User: How does this nanobody sit on its target, a bacterial SUI1 domain-containing protein?

Target: MSKQKKQRYEGIVYSTDSSFSYEEGLNLETDTLPNEKQRLKVLLDRKSRKGKVVTVVEGFVGKDSDLQELAKLLKQKCGVGGSAKEGEILIQGDFKQKVFDILISGGYSVKQVGG

Starting design: QVQLVESGGGLVQAGGSLRLSCAASGLTDGPGMTAWFRRAPGKEREFVAAILEIPPRTYYADSVKGRFTISRDHAKNTVSLQMNSLRPEDTAVYYCAAARRGYSSLYELESIYEYWGQGTRVTVSA

Computed backbone of the complex, before any changes:
Amino acid sequence: MSKQKKQRYEGIVYSTDSSFSYEEGLNLETDTLPNEKQRLKVLLDRKSRKGKVVTVVEGFVGKDSDLQELAKLLKQKCGVGGSAKEGEILIQGDFKQKVFDILISGGYSVKQVGG
Amino acid sequence: QVQLVESGGGLVQAGGSLRLSCAASGLTDGPGMTAWFRRAPGKEREFVAAILEIPPRTYYADSVKGRFTISRDHAKNTVSLQMNSLRPEDTAVYYCAAARRGYSSLYELESIYEYWGQGTRVTVSA
């Protein structure tokens, strides 16, 4: 993921008020892209799980809190456990098609990758 | 066939409250996005509020923030707009609109909404 929003550097912004922070410039986290501008991939990971299948969502750009929220929704809808970190969501089990359908309905650009 | 039916419009005094409902049928999994728009006499139609399903989000025009609340009842497949502290400027025909896909940055654009209701009139008297 690119850190394109680092232009908010050190939280310094111009303002008409003395020492007042520009509202959009105080947060140094990468802003979450709108759903329709995300470019997500959904795939199955069989190799690194030693006999267990994991559905992986890659390519999320945004704040970790927003990633965690999306992950929570996907886990709830699939009825399984999972985790999220660094722009990736892991959903236990083979839910590639279901996760794809959910993300499409949310307006994300999503590709299914591999098998 | 998708149908949206608005209800709950009427005449109310300024400062009062009204609750609009939008019943949707013909969408198997429900819409990804539902919104309310309004058209005041002599004006262009404008965005009021929207609700996104995935992730759950609500959006409001600045003119209604803090006064209006959009919500969804999945069991009844309805979307409601609770309108409090009504002003004469809120007088309009209110339209429910829906899209199969969600949009988190384009929700104010009429063109993303594929389905529209016929509208329900709200009149707020001084």
């Amino acid at each position: 993921m690119s850190k394109q929003k680092k232009q908010r550097y050190e939280g310094i912004v111009y303002s008409t008020d003395s020492s007042f922070s520009y509202e959009e410039g105080l947060n140094l986290e990468t802003d979450t892209l709108p759903n329709e501008k995300q470019r997500l991939k959904v795939l199955l990971d069989r190799k690194s799980r030693k006999g267990k299948v994991v559905t992986v969502v890659e390519g999320f750009v945004g704040k970790d809190s927003d990633l965690q929220e999306l992950a929570k929704l996907l886990k709830q809808k699939c009825g399984v456990g999972g985790s999220a970190k660094e722009g990736e969501i892991l959903i236990q089990g083979d839910f590639k098609q279901k996760v794809f359908d959910i993300l499409i309905s949310g307006g994300y650009s999503v590709k299914q990758v591999g098998g | 066939q998708v149908q949206l039916v608005e209800s709950g419009g009427g005449l109310v005094q300024a400062g009062g409250s009204l609750r609009l409902s939008c019943a949707a049928s013909g969408l198997t999994d429900g819409p990804g996005m539902t919104a309310w728009f309004r058209r005041a006499p002599g004006k262009e139609r404008e965005f009021v509020a929207a609700i996104l399903e995935i992730p759950p989000r609500t959006y409001y025009a600045d003119s209604v923030k803090g006064r209006f609340t959009i919500s969804r009842d999945h069991a009844k497949n309805t979307v409601s707009l609770q309108m409090n502290s009504l002003r004469p400027e809120d007088t309009a025909v209110y339209y429910c609109a829906a899209a199969r896909r969600g949009y988190s940055s384009l929700y104010e654009l009429e063109s993303i909404y594929e389905y529209w209701g016929q509208g329900t009139r709200v009149t707020v008297s001084a």

Reply: Structures and outcomes here are all computed predictions, not measurements. Numbering is sequential along each chain, not an antibody scheme.

In CDR2, I54 rests against target L73, K77, I102 and G106, while R57 forms salt bridges with target D66 and E69. In CDR3, R101 and G102 hydrogen-bond to the target's backbone, and residues 103–106 lie along target P34, N35 and E36.

User: Would Y103→R be preferred over the starting design?

Reply: Yes, it is predicted to bind better. Tyrosine only leans on target E36; positively charged arginine keeps that contact and adds a salt bridge, plausibly explaining the gain. Binder R101 also gains hydrogen bonds to the backbone of target I104 and Y108, while binder L106 loses its bond to E36. This becomes the parent sequence, the best so far and the base for further swaps.

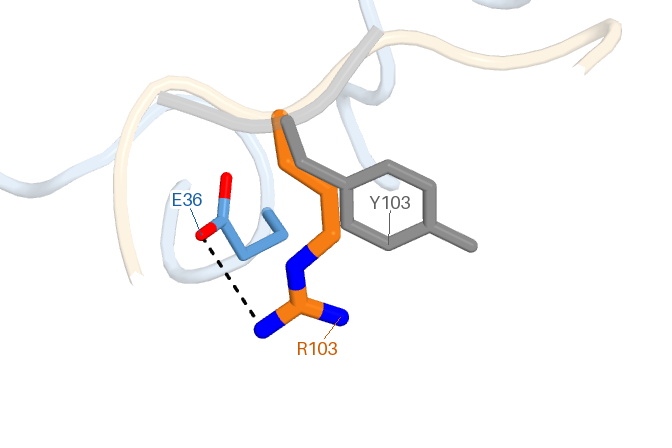
Y103→R beside target E36, with the old side chain gray, the new one orange and target residues blue. In every panel, a dashed line is a polar contact in that particular model; the text follows the consensus of the predictions, so the two can differ.

User: Does R57→W/E108→Y show enhanced affinity over the parent sequence?

Reply: No, predicted affinity is greatly diminished. In the parent, R57 pairs with target E69 and E108 has no stable contact. This design cannot be placed reliably, and either swap could be responsible.

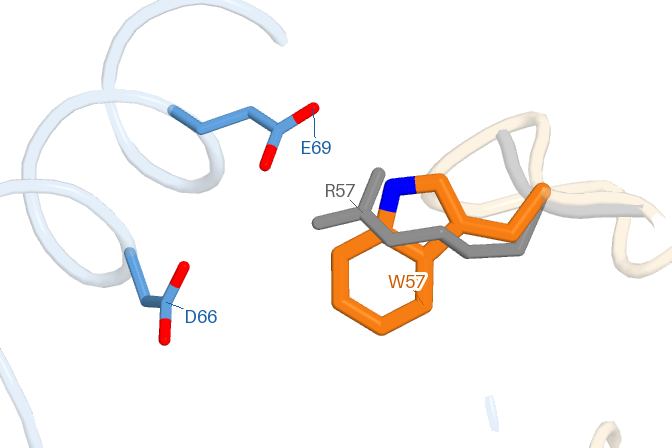
R57→W overlaid on the parent's pose, near target D66 and E69.

User: Rank R57→W alone against the parent sequence: which binds more strongly?

Reply: Neither; the predictions look equivalent, so the parent stays. Tryptophan trades the salt bridge for packing against target D66 and E69 and a hydrogen bond to E69. That implicates E108→Y, alone or in combination, in the previous loss.

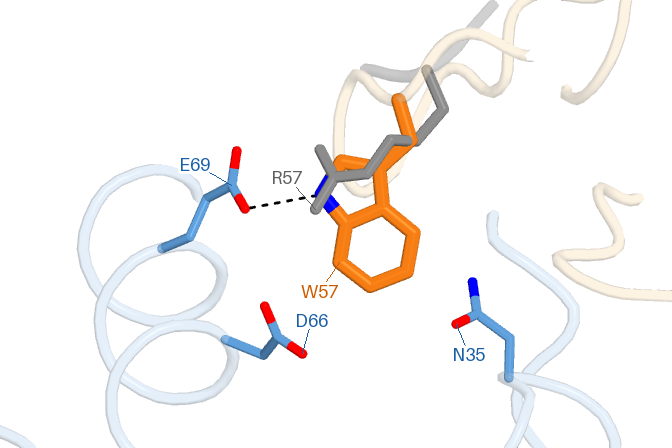
R57→W with target N35, D66 and E69.

User: Would R103→P be preferred for engaging the target?

Reply: No, the parent is predicted to bind far better, and no dependable pose emerges. Proline cannot form the salt bridge to target E36, and its rigid ring may distort CDR3.

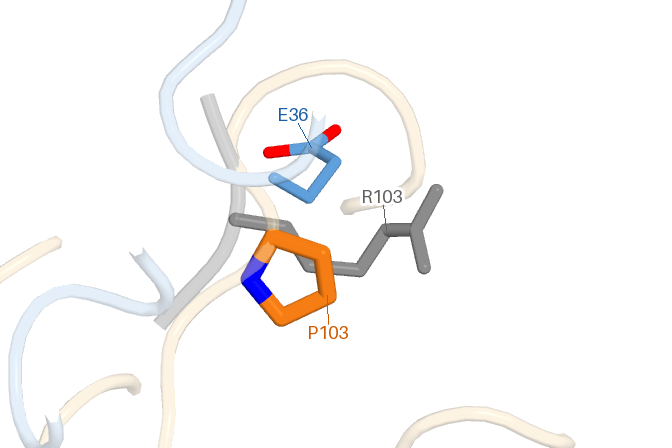
R103→P overlaid on the parent's pose, beside target E36.

User: Does A99→S/E108→Y enhance affinity?

Reply: No, modelled affinity is diminished. Neither position touches the target consistently before or after, so the contacts do not explain the decline.

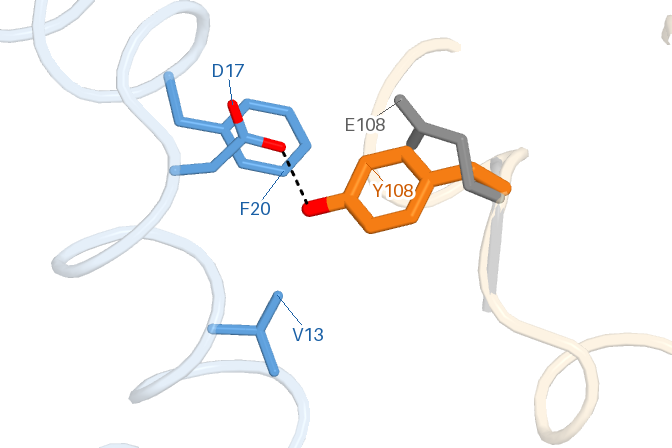
E108→Y near target V13, D17 and F20, with the parent overlaid on the new pose.

User: Which binds more strongly, R57→S or the parent sequence?

Reply: The parent, by a wide predicted margin, with the design's placement uncertain. Serine is probably too short to replace either arginine's salt bridge to target E69 or tryptophan's packing.

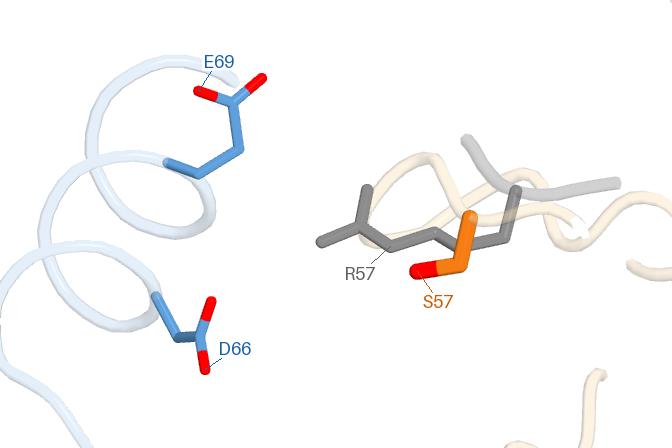
R57→S with target D66 and E69.

User: Would P55→S be preferred over the parent sequence?

Reply: No, it is expected to bind far worse and has no convincing pose. P55 rests against target E69, and its ring may also hold CDR2 in a shape that flexible serine cannot maintain.

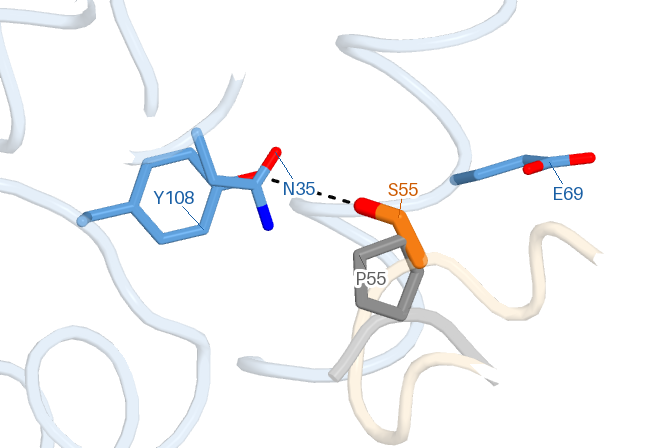
P55→S with target N35, E69 and Y108.

User: Does I54→W/R101→I improve affinity?

Reply: No, computed affinity drops sharply, leaving the pose unresolved. Tryptophan may crowd I54's site against target L73, I102 and G106, while isoleucine cannot reproduce R101's hydrogen bonds to the target backbone. Their effects cannot be separated here.

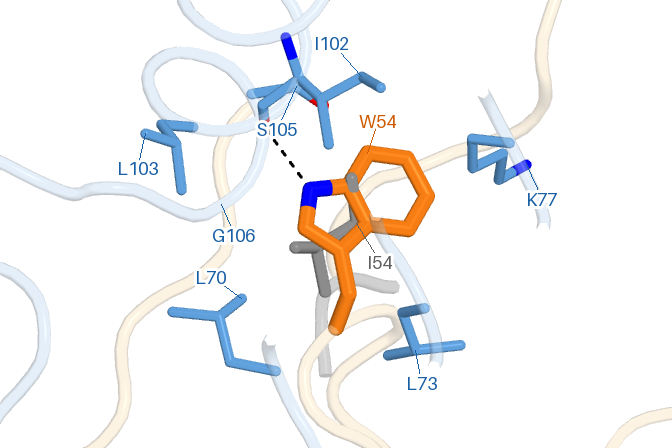
I54→W among target L70, L73, K77, I102 and G106.

User: How does R100→E/G102→A rank against the parent sequence?

Reply: Far weaker in the prediction, with no reliable placement. R100 only grazes target S105, whereas G102 shares a backbone hydrogen bond with it. The charge reversal, the added methyl at this close approach, or both could be responsible.

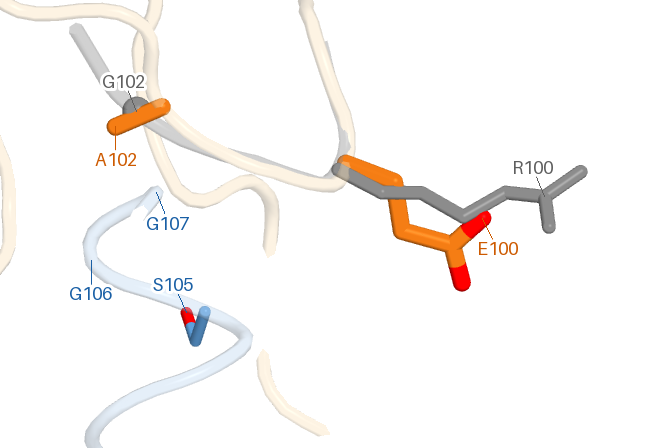
R100→E/G102→A overlaid on the parent's pose, near target S105, G106 and G107.

User: Would R101→S/S104→D be preferred?

Reply: No, the prediction strongly favors the parent and leaves this design's pose uncertain. Serine probably cannot reach the target backbone that R101 holds. Binder S104 hydrogen-bonds to target N35 and E36, where aspartate might meet charge repulsion. Neither swap is isolated.

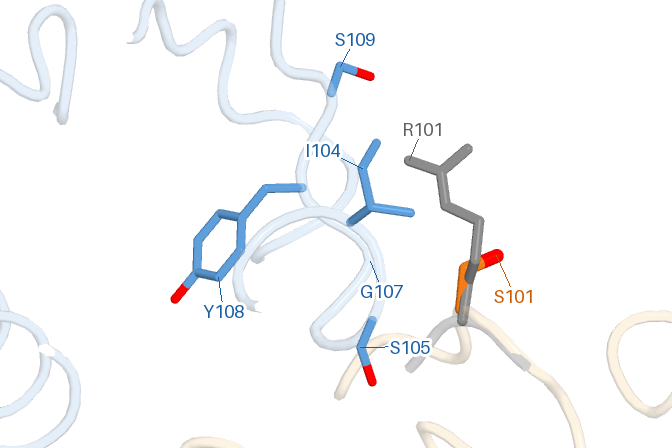
R101→S overlaid on the parent's pose, near target I104, G107 and Y108.

User: Does M33→L/R57→W show enhanced affinity?

Reply: Yes, predicted affinity is enhanced, and this becomes the parent sequence. W57 again exchanges a salt bridge for packing on target D66 and E69 and a hydrogen bond to E69. Position 33, in CDR1, makes no lasting target contact as either residue. Since R57→W alone is neutral, L33 seems to contribute, though the contacts do not show how.

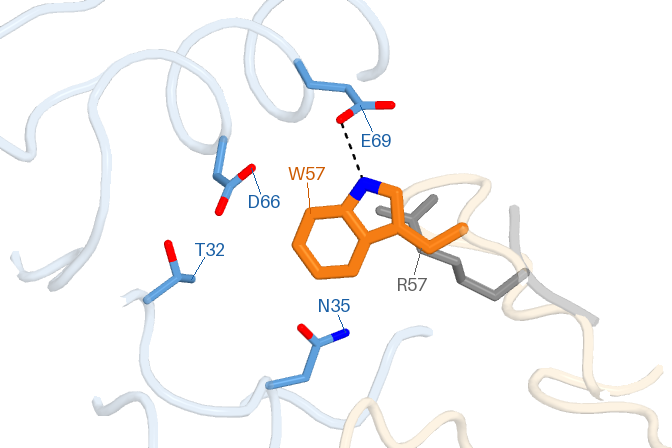
R57→W with target T32, N35, D66 and E69.

User: Rank W57→R against this parent: which is stronger?

Reply: Neither; modelled binding is about equal. Arginine forms salt bridges with target D66 and E69 in place of tryptophan's contacts, which again points to L33 behind the preceding gain. The parent keeps W57.

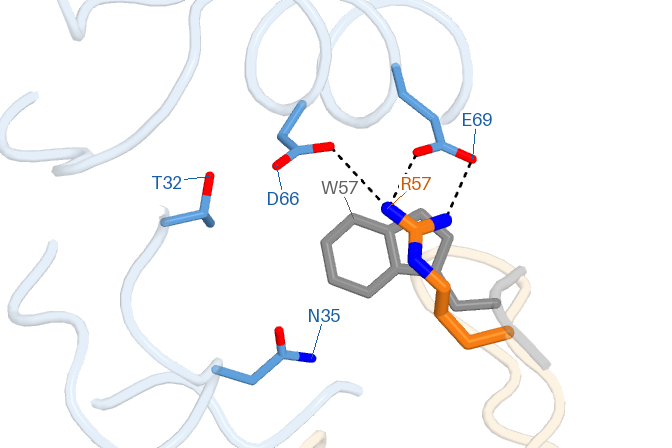
W57→R with target T32, N35, D66 and E69.

User: Would L106→E be preferred over the parent sequence?

Reply: Yes, it is predicted to bind better and is carried forward. A hydrophobic CDR3 side chain becomes a charged one, but neither touches the target steadily, so the contacts leave this gain unexplained.

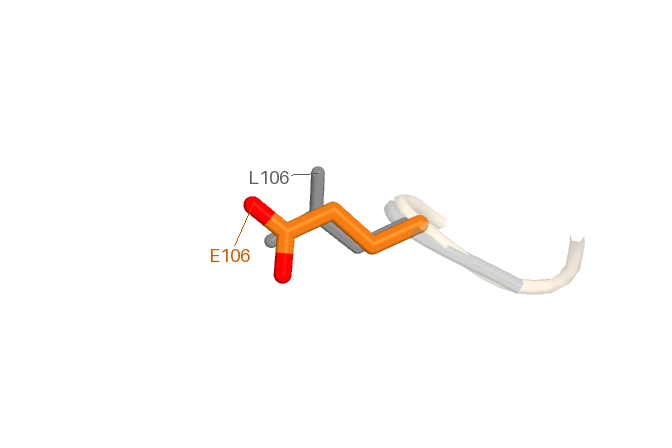
L106→E, with no target residue close enough to draw.

User: Does W57→R/G102→A enhance affinity?

Reply: No, computed affinity is much lower. R57 again pairs with target D66 and E69. A102 presses against target G106 and lacks glycine's backbone bond to target S105, while binder R101 loses its bonds to target I104 and Y108. Because W57→R is neutral in the previous parent, alanine is the likelier cause, its methyl perhaps pushing the loop off the target backbone.

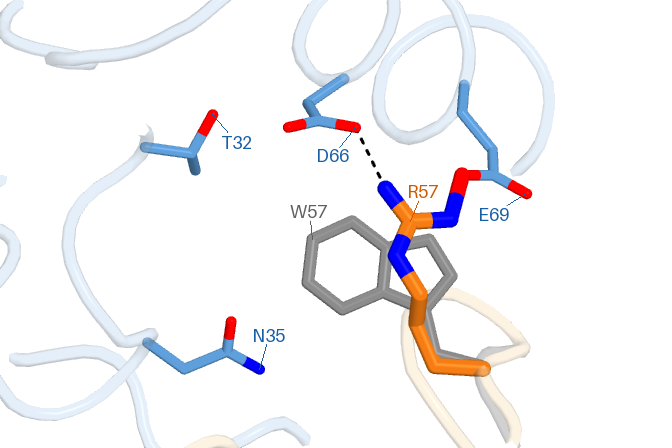
W57→R beside target T32, N35, D66 and E69.

User: Which binds more strongly, G32→Q/G102→N or the parent sequence?

Reply: The parent is predicted to be far stronger, and the design finds no trustworthy pose. G32 just brushes target S105, while G102 bonds to its backbone. Both swaps add bulk; crowding at 102 would fit the alanine designs, but Q32 may contribute.

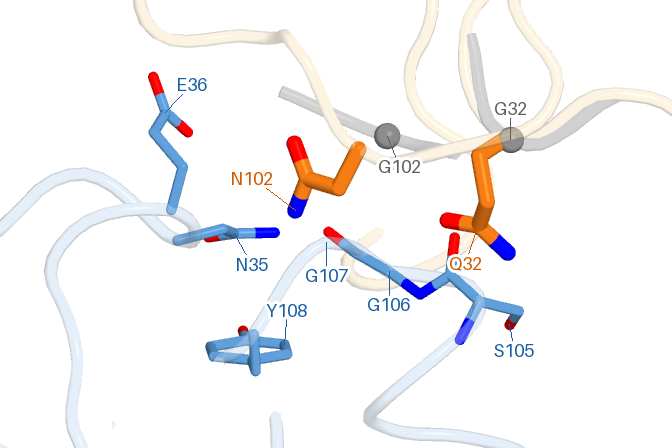
G32→Q/G102→N overlaid on the parent's pose, near target N35, E36, S105 and G106.

User: Would I54→W alone be preferred?

Reply: No, expected binding is far worse, with no settled pose. Isoleucine fits among target L73, K77, I102 and G106, and its backbone bonds to target N35. Tryptophan is also hydrophobic, so its size and shape are the likely problem.

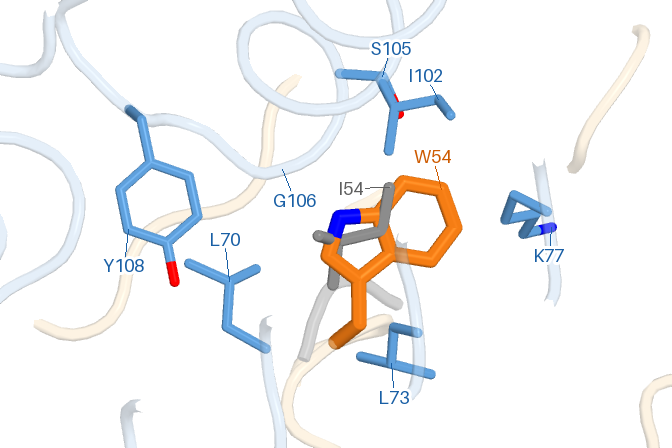
I54→W among target L73, K77, I102, G106 and Y108.

User: Does I54→L/P55→W improve affinity?

Reply: No, predicted affinity falls steeply and placement is unclear. Leucine alters the branching against target L73 and I102, while tryptophan replaces the compact proline on target E69. P55→S also fares badly, so losing proline might suffice; leucine's own effect is unknown.

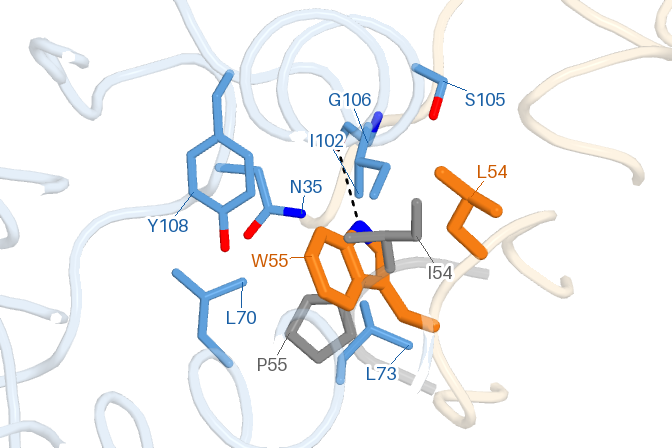
I54→L/P55→W with target N35, L70, L73 and I102.

User: How does E53→D/R101→D rank against the parent sequence?

Reply: The parent is much stronger in the prediction, and the design cannot be positioned with confidence. E53 only skims target L73 and K77. Aspartate at 101 cannot donate arginine's hydrogen bonds to the backbone of target I104 and Y108, a plausible cause, though neither swap is tested alone.

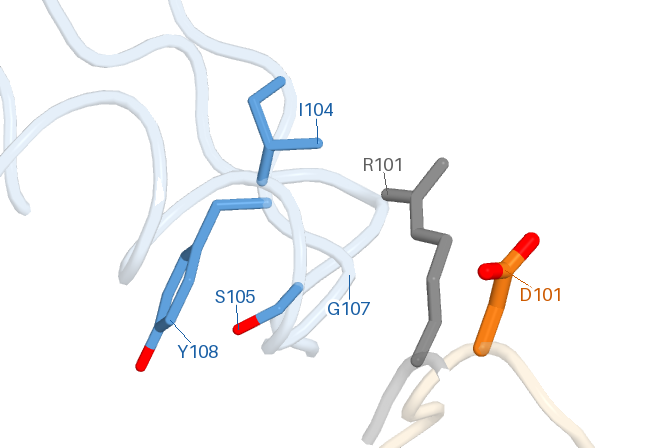
R101→D with target I104, S105, G107 and Y108.

User: Which design is best overall, and what does this target want from a binder?

Reply: The best carries M33→L/R57→W/Y103→R/L106→E. It is predicted to bind far better than the start, with a confidently modelled interface.

Final design: QVQLVESGGGLVQAGGSLRLSCAASGLTDGPGLTAWFRRAPGKEREFVAAILEIPPWTYYADSVKGRFTISRDHAKNTVSLQMNSLRPEDTAVYYCAAARRGRSSEYELESIYEYWGQGTRVTVSA

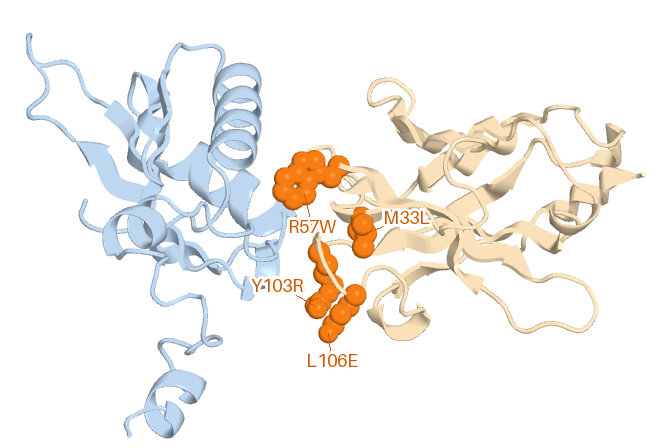
The final complex, with the target pale blue, the binder pale orange and side chains that differ from the start as orange spheres.

In CDR2, the predictions favor compact, hydrophobic I54 against target L73 and I102, proline at 55, and a large side chain at 57, either arginine or tryptophan, to reach target D66 and E69.

In CDR3, they favor R101 and G102 for hydrogen bonds to the target backbone, although both are changed only in paired swaps. Positive R103 suits target E36, and the binder's small, polar S104 and S105 fit along target P34, N35 and E36. Binder L33 and E106 appear to help without steady contact.

The predictions argue against tryptophan at 54, serine at 55 or 57, and proline at 103. On less direct evidence, they also discourage replacing R101, adding a side chain at 102, or putting tyrosine at binder position 108.